# Mutating an antibody Fv against a DUF86 protein

The target is a DUF86 domain-containing protein from a Dehalococcoidia bacterium.

Target sequence: MSIRPDAVQLLDHMAEATELITHWTADRTLEGYLRDIYLRSAVERQFIIIGEAMNLLREVEPSAENRISEYRSIISFRNVLVHEFFQVDDSRVWNTVKEHLPTLHGEVAELIREYER

Starting design, numbered sequentially along each chain: VH: DVQLQESGPSLVKPSQTLSLTCSVTGDSGRYGAWSWIRKFPGNRLEYMGYVGIRGIPAYNPSLKSRISITRDTSKNQYYLDLNSVTTEDTATYYCANNPLAYWGQGTLVTVSA VL: DIVLTQSPATLSVTPGNSVSLSCRASQSVSSRLHWYQQKSHESPRLLIKAASTLESGIPSRFSGSGSGTDFTLSINSVETEDFGMYFCQQSYSYPFTFGGGTKLEIK

Predicted complex (target, then binder):
Amino acid sequence: MSIRPDAVQLLDHMAEATELITHWTADRTLEGYLRDIYLRSAVERQFIIIGEAMNLLREVEPSAENRISEYRSIISFRNVLVHEFFQVDDSRVWNTVKEHLPTLHGEVAELIREYER
Amino acid sequence: DVQLQESGPSLVKPSQTLSLTCSVTGDSGRYGAWSWIRKFPGNRLEYMGYVGIRGIPAYNPSLKSRISITRDTSKNQYYLDLNSVTTEDTATYYCANNPLAYWGQGTLVTVSA
Amino acid sequence: DIVLTQSPATLSVTPGNSVSLSCRASQSVSSRLHWYQQKSHESPRLLIKAASTLESGIPSRFSGSGSGTDFTLSINSVETEDFGMYFCQQSYSYPFTFGGGTKLEIK
Repeated sequence: MSIRPDAVQLLDHMAEATELITHWTADRTLEGYLRDIYLRSAVERQFIIIGEAMNLLREVEPSAENRISEYRSIISFRNVLVHEFFQVDDSRVWNTVKEHLPTLHGEVAELIREYER
Repeated sequence: DVQLQESGPSLVKPSQTLSLTCSVTGDSGRYGAWSWIRKFPGNRLEYMGYVGIRGIPAYNPSLKSRISITRDTSKNQYYLDLNSVTTEDTATYYCANNPLAYWGQGTLVTVSA
Repeated sequence: DIVLTQSPATLSVTPGNSVSLSCRASQSVSSRLHWYQQKSHESPRLLIKAASTLESGIPSRFSGSGSGTDFTLSINSVETEDFGMYFCQQSYSYPFTFGGGTKLEIK
């Protein structure tokens, strides 16, 4: 008997990871981010969690894909972090944090609200 | 329907901590994310920060050393603490849901000696 | 921070005429731009979300357009209840920011 996370559990993980990244980076600059290997490592770990949760969410609740505007780009980005670590561009990670995570967080929060009803 | 109500003091002295409460009714706040916004005299709005659905906050960098946003999900209440206030913190303070569709009535806080 | 510049600062109009309000972002915010109305002694009210989506309960005389850096709120046939402040707000990048507002007043 396999146990699979339900959609709300996956969305909770994505929300937590997104909130952690935003919390850690809200008062930082690109230059500070580039100099701080602890911060870069922590942020990358949370992106990997987000991407894996999205892959599993696709299997559990396929309709959610149309509700997350950056779905494919986040999964692609996670794949680079996991499989192509030589090609990780720290500035690109930073730009994703600043330009895409606020939208993702809002979309995830709305889905949690809908599914908890 | 979601209803939000800000409460707290209307007058605070410089150097003190401004503490406000947002009470939420009409929807589950258990998984809500809630923001604080303020409007200065002269109609300038500032997004102050929020506390997320996992209880993890994020703050406007302009306020980071002075602001704390927390929650008590059992009471459906969300809190703003802004320390070391000055007269420049005089504003109307609002709580709102993220992404800012529902707003409280606002509470005017005056900082003066 | 993304700066939102609203123009004009004040717009005087006779009821029944149509108006357009501008919001320009210092960098692309895609379609993550929202419009609010705030009347005297009231809280802001969401009118348009995501550049062009009319919020439930908002009269159809309000509409929004634009993407990227240039956005417009249009009010067809302004009514006396429409006078007040109008703000744009971006939710593309933290921290979220607001425009300086446009005051819509009777001519």

Every structure and every effect on binding described here is predicted by computation, not measured.

## Design 1

Q: Light R32, in CDR-L1, is mutated first. What does R32->F do?

A: The design ranks far lower than the start. Arginine hydrogen-bonds to target S69 and T103 and rests against T103, whereas the mutant cannot be placed reliably on the target. A phenyl ring cannot make those bonds, which probably explains the loss. Arginine stays.

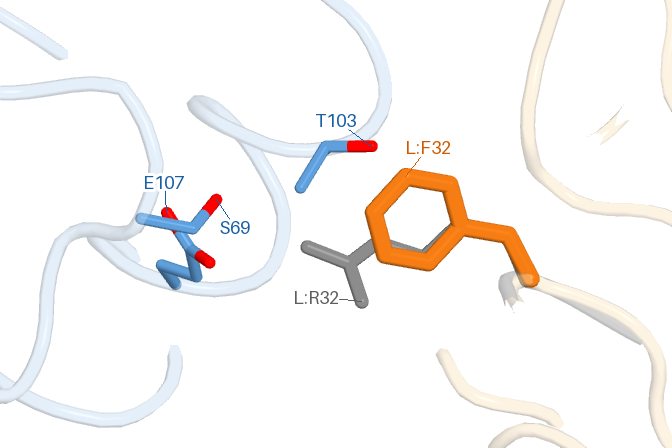
Light R32->F overlaid on the earlier pose, with the old side chain gray, the new one orange, and target S69, T103 and E107 blue. Each close-up shows one of several predicted models, with close polar atoms joined by dashes; the text goes by what most predictions agree on, which may be fewer bonds.

## Design 2

Q: How does heavy P57->Y, in CDR-H2, fare?

A: The calculation strongly disfavors it. Proline lies against target H23 and hydrogen-bonds to it through the backbone; with tyrosine, the modelled complex is uncertain. Proline restricts the backbone and may hold this loop in a useful shape, and it is retained.

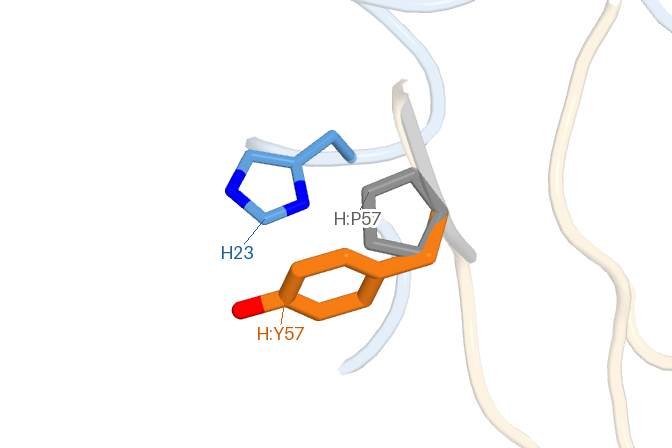
Heavy P57->Y beside target H23.

## Design 3

Q: What comes of adding a negative charge to CDR-L3 with light S93->D?

A: This is a poorer predicted binder, and it is dropped. Serine only grazes target K98 and P102. Aspartate packs against K98 and forms a salt bridge with it, while light Y92 gains a hydrogen bond to target E99. These gains do not explain the result, though an exposed salt bridge often fails to repay the cost of shedding water.

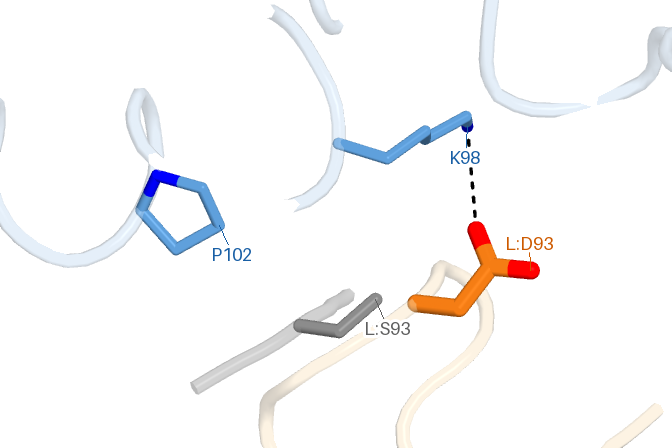
Light S93->D with target K98 and P102.

## Design 4

Q: What if CDR-H2 receives heavy G52->P?

A: It ranks far worse, so glycine remains. Glycine makes only glancing contact with target E19 and H105, yet the mutant has no dependable pose. The position may need glycine's small size or its backbone freedom, and proline removes both.

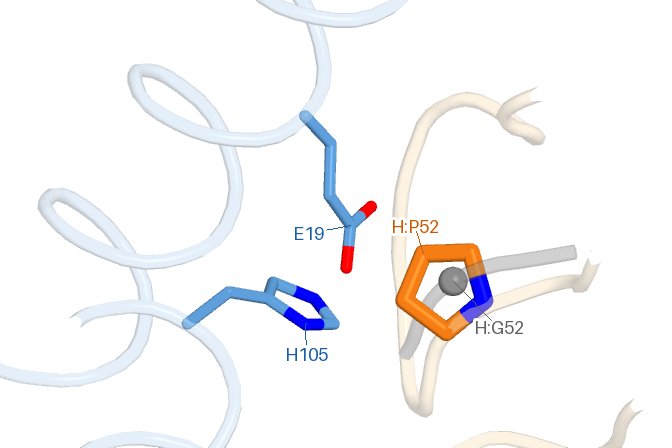
Heavy G52->P overlaid on the earlier pose, near target E19 and H105.

## Design 5

Q: Light E55->V removes a charge from CDR-L2. What follows?

A: The design ranks higher and becomes the best design so far. Neither glutamate nor valine touches the target consistently, so contacts offer no explanation. An indirect effect on charge or loop packing is possible.

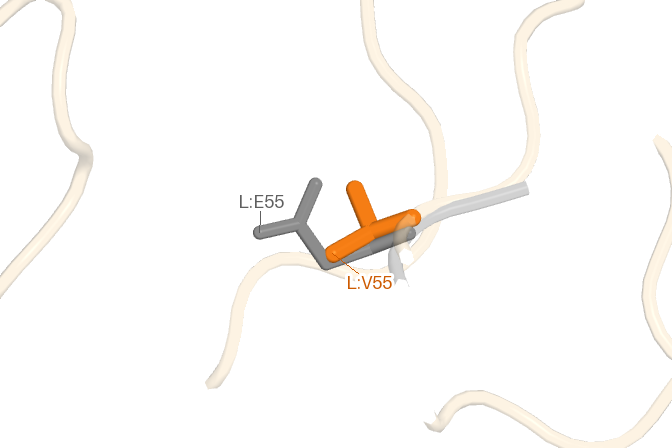
Light E55->V, with no target residue close enough to draw.

## Design 6

Q: With light V55 in place, what does heavy R54->S do in CDR-H2?

A: It gives a better predicted binder and is carried forward. Arginine lies along target A15, E16 and E19, with a salt bridge to E16. Serine keeps only the E16 packing and the backbone hydrogen bond to E19. Heavy Y31 also loses its packing against target I112 and E116, as does light Y94 against target T22.

Fewer contacts do not account for a gain. Perhaps the backbone bond is what matters here, and a long, flexible side chain is costly to hold still.

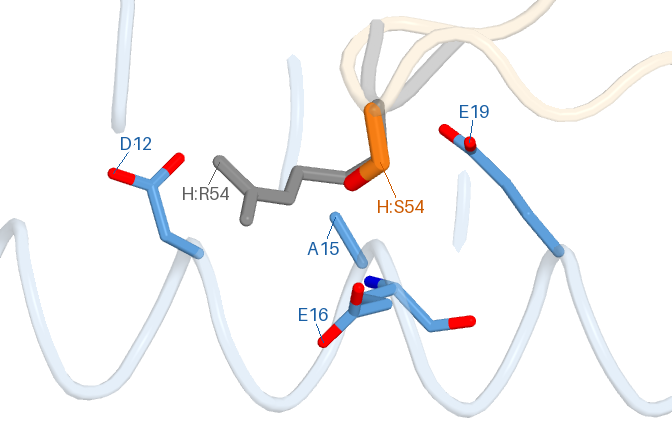
Heavy R54->S with target D12, A15, E16 and E19.

## Design 7

Q: What happens when heavy N98->Y puts a ring into CDR-H3?

A: The rank is essentially unchanged, and the mutation is not kept. Asparagine just brushes target H105, while tyrosine covers H105 and G106 and hydrogen-bonds to the P102 backbone. Heavy Y50 and I53 gain packing against target H105 and A15, respectively.

Losses may offset this: the salt bridge from heavy R30 to target D12 disappears, along with the packing of heavy Y31 against target R113 and light F96 against target P102.

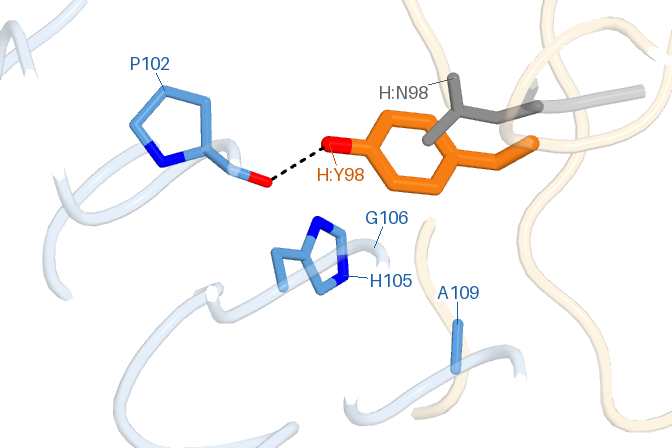
Heavy N98->Y with target P102, H105, G106 and A109.

## Design 8

Q: How does heavy G52->A + light Y92->V + light F96->I compare with the best design so far?

A: It ranks much lower and is set aside. No trustworthy pose emerges. In CDR-L3, light Y92 normally packs against and hydrogen-bonds to target E99, and light F96 rests on target P102. Losing either ring could hurt, as could crowding at heavy position 52, but the effects cannot be separated.

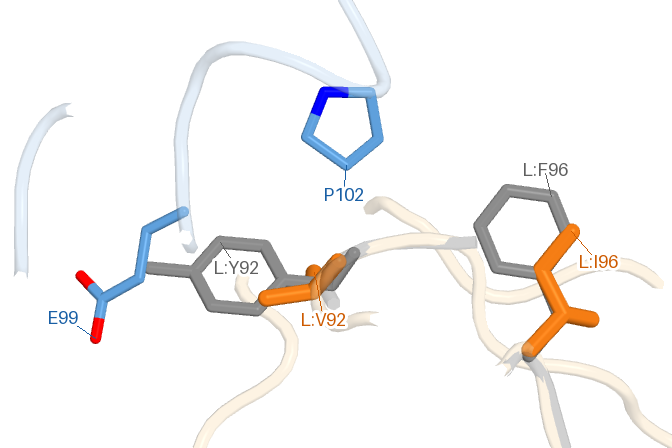
Light Y92->V + F96->I overlaid on the earlier pose, with target E99 and P102.

## Design 9

Q: What does a larger ring in CDR-H2, heavy Y50->W, bring?

A: The calculation disfavors it, and tyrosine stays. Tyrosine scarcely reaches target T22. Tryptophan packs against target H105, and heavy I53 gains contact with target A15. The added contacts leave the decline unexplained, though the bulkier ring may fit poorly among its neighbors.

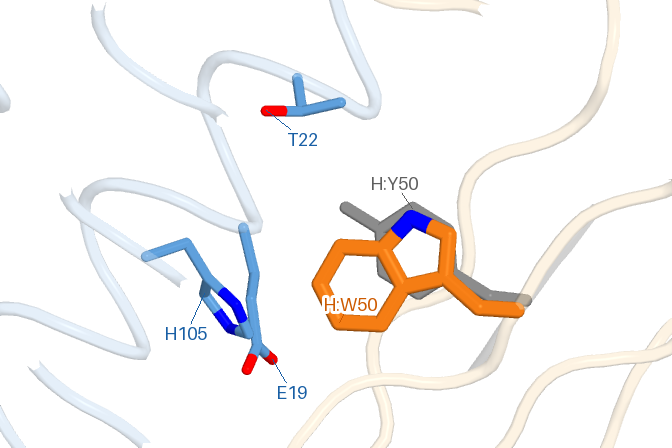
Heavy Y50->W with target E19, T22 and H105.

## Design 10

Q: Where does light Y94->L, in CDR-L3, rank?

A: Lower than the best design so far, which stands. Tyrosine skims target A26, K98 and P102, while leucine settles against target T22. A broad ring with a polar tip may suit this space between helices better than a compact hydrocarbon.

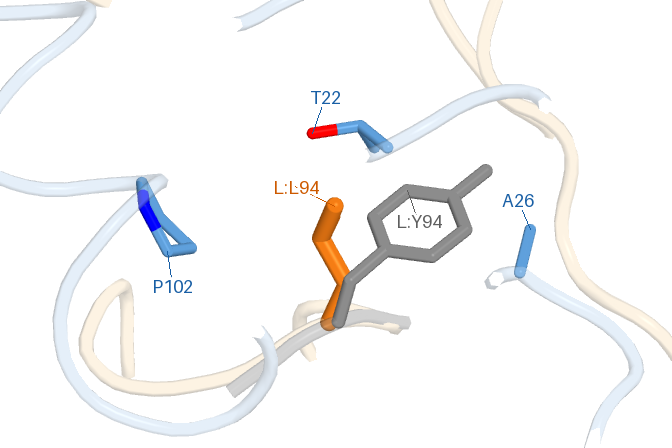
Light Y94->L with target T22, A26 and P102.

## Design 11

Q: Heavy I53->T makes CDR-H2 more polar. What is the effect?

A: The result is a much poorer predicted binder, and it is discarded. The backbone hydrogen bond to target E19 survives, but this residue's packing against target I112 is lost. Heavy Y31 picks up that contact and heavy Y50 meets target H105, without rescuing the design. The site appears to need isoleucine's hydrophobic bulk.

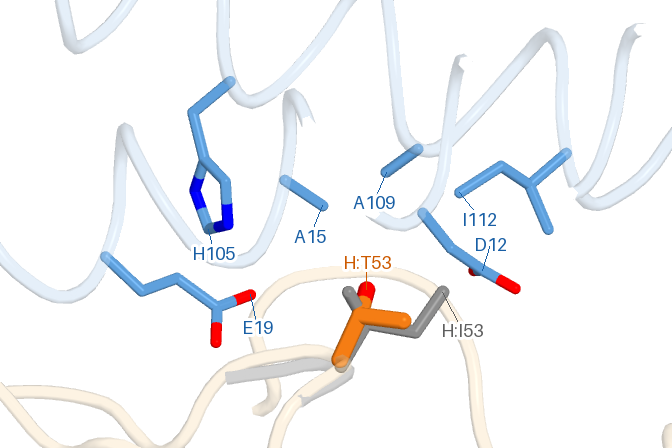
Heavy I53->T with target D12, A15, E19, H105, A109 and I112.

## Design 12

Q: What about heavy R30->H + Y50->S + G52->M, spanning CDR-H1 and CDR-H2?

A: The combination ranks far worse and is not kept. Its placement on the target is uncertain. Heavy R30 normally forms salt bridges with target D12 and E116, which a mostly neutral histidine would struggle to replace. The other two positions touch the target only lightly, but either mutation could share the blame.

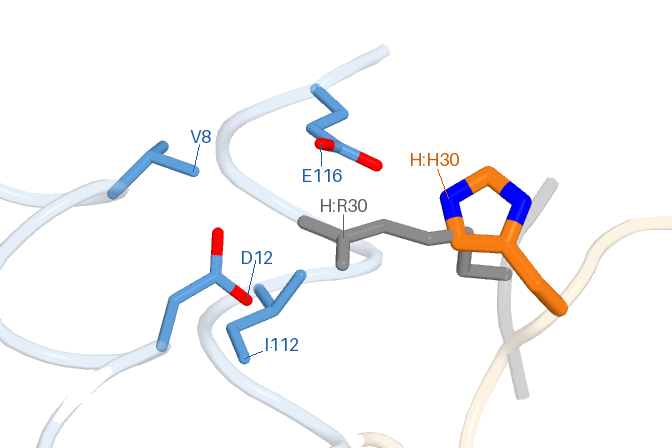
Heavy R30->H overlaid on the earlier pose, with target V8, D12, I112 and E116.

## Design 13

Q: Heavy I56->M exchanges one hydrophobic side chain for another in CDR-H2. How does it do?

A: It is heavily disfavored by the calculation, so isoleucine remains. Both residues lie against target E19, L20 and H23. The mutant even adds heavy Y50 packing against target H105, a hydrogen bond from heavy S54 to target E19, and a salt bridge from light K49 to target E110. The contacts do not explain the fall; isoleucine's stiffer, branched shape may matter.

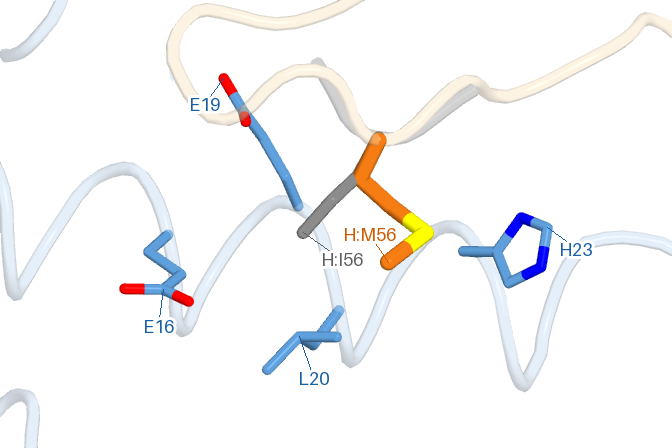
Heavy I56->M with target E16, E19, L20 and H23.

## Design 14

Q: What results from heavy G32->K + P57->Y + A58->Y, in CDR-H1 and CDR-H2?

A: This design ranks far lower and is dropped. Glycine grazes target E19, H105 and A109, but lysine finds no lasting partner. Heavy Y57 keeps proline's contacts with target H23, and heavy Y58 presses against target T22 and A26, where alanine hardly reaches T22.

The pose shifts, however: heavy S54 loses target E16 and E19, and heavy P61 loses target D27. The added bulk may be displacing the antibody.

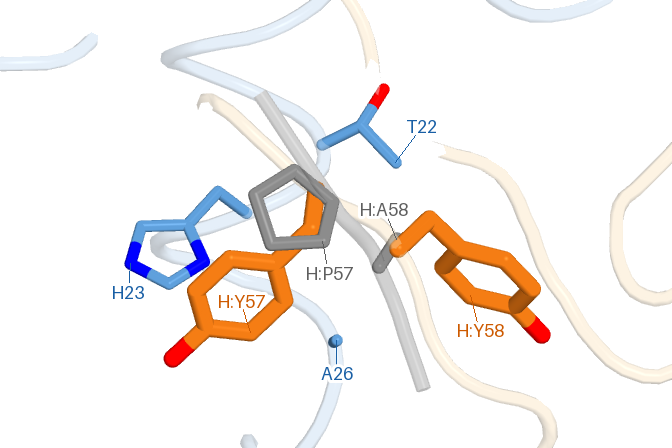
Heavy P57->Y + A58->Y with target T22, H23 and A26.

## Design 15

Q: In the same two loops, how does heavy G29->N + Y50->I + G52->D fare?

A: It ranks much worse, leaving the best design so far unchanged. No reliable complex is modelled. Heavy G29 normally makes a backbone hydrogen bond to target R113, while heavy Y50 and G52 lie near target T22 and E19. Aspartate beside that glutamate could be repelled, but no mutation is isolated here.

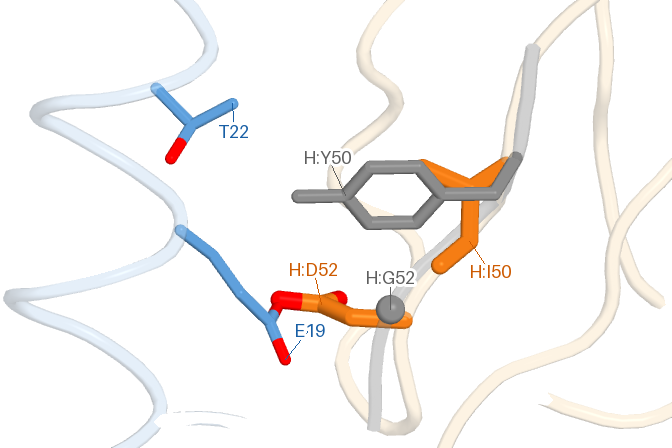
Heavy G52->D + Y50->I overlaid on the earlier pose, with target E19 and T22.

## Design 16

Q: What does heavy N98->Y + P99->N + A101->D do in CDR-H3?

A: The calculation favors it, and all three mutations are kept. Tyrosine again replaces a faint touch on target H105 with packing against H105 and G106 and a hydrogen bond to the P102 backbone. Heavy N99 packs against target G106 and bonds to its backbone, where proline has no stable contact. Heavy position 101 has none before or after.

Heavy Y50, I53 and A58 gain packing against target H105, A15 and T22, respectively, while heavy Y31 loses target R113. Since heavy N98->Y alone makes little difference, the gain seems to need at least one of its companions.

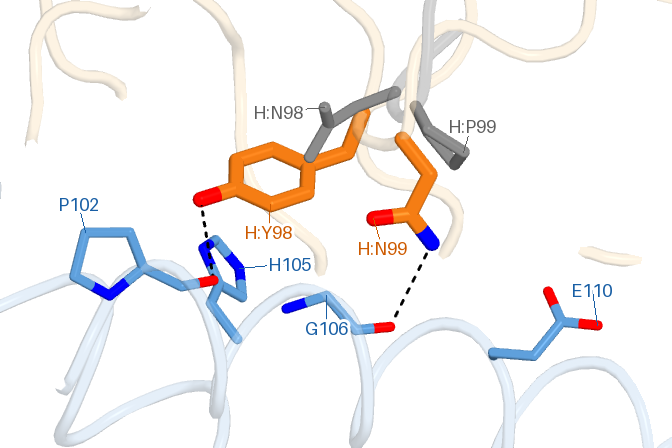
Heavy N98->Y + P99->N with target P102, H105, G106 and E110.

## What this target asks of a binder

Design 16 is the overall best and a far better predicted binder than the start, with a confidently modelled interface. It carries light E55->V and heavy R54->S + N98->Y + P99->N + A101->D.

Final design: VH: DVQLQESGPSLVKPSQTLSLTCSVTGDSGRYGAWSWIRKFPGNRLEYMGYVGISGIPAYNPSLKSRISITRDTSKNQYYLDLNSVTTEDTATYYCANYNLDYWGQGTLVTVSA VL: DIVLTQSPATLSVTPGNSVSLSCRASQSVSSRLHWYQQKSHESPRLLIKAASTLVSGIPSRFSGSGSGTDFTLSINSVETEDFGMYFCQQSYSYPFTFGGGTKLEIK

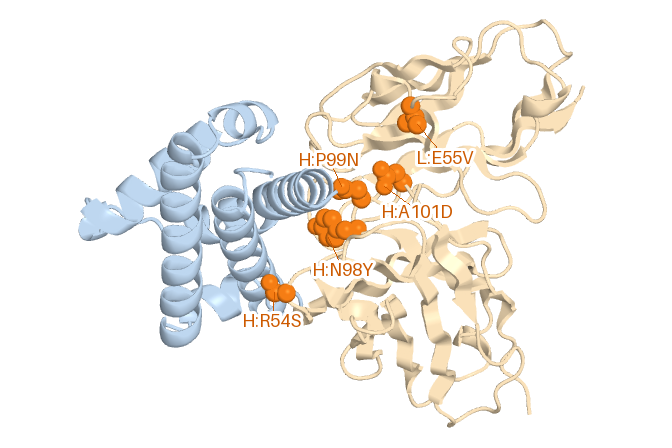
The final complex, with the target pale blue, the binder pale orange and the side chains that differ from the start as orange spheres.

The predictions favor a CDR-H2 that fits closely along the target helix from A15 to H23. That means branched hydrophobic side chains at heavy I53 and I56, glycine at 52, proline at 57, and serine over arginine at 54. Backbone hydrogen bonds tie this loop to target E19 and H23.

Around target E99 to G106, they favor rings and hydrogen-bonding groups: light R32 at target T103, light Y92 at target E99, light F96 at target P102, and heavy Y98 and N99 reaching the target backbone, as tested together with heavy D101. Away from direct contact, valine is preferred to glutamate at light 55.

They disfavor tryptophan at heavy 50, phenylalanine at light 32, aspartate at light 93, leucine at light 94, and every tested design that replaces heavy G52, I53, I56 or P57. An extra contact or salt bridge is not enough by itself to make a better predicted binder.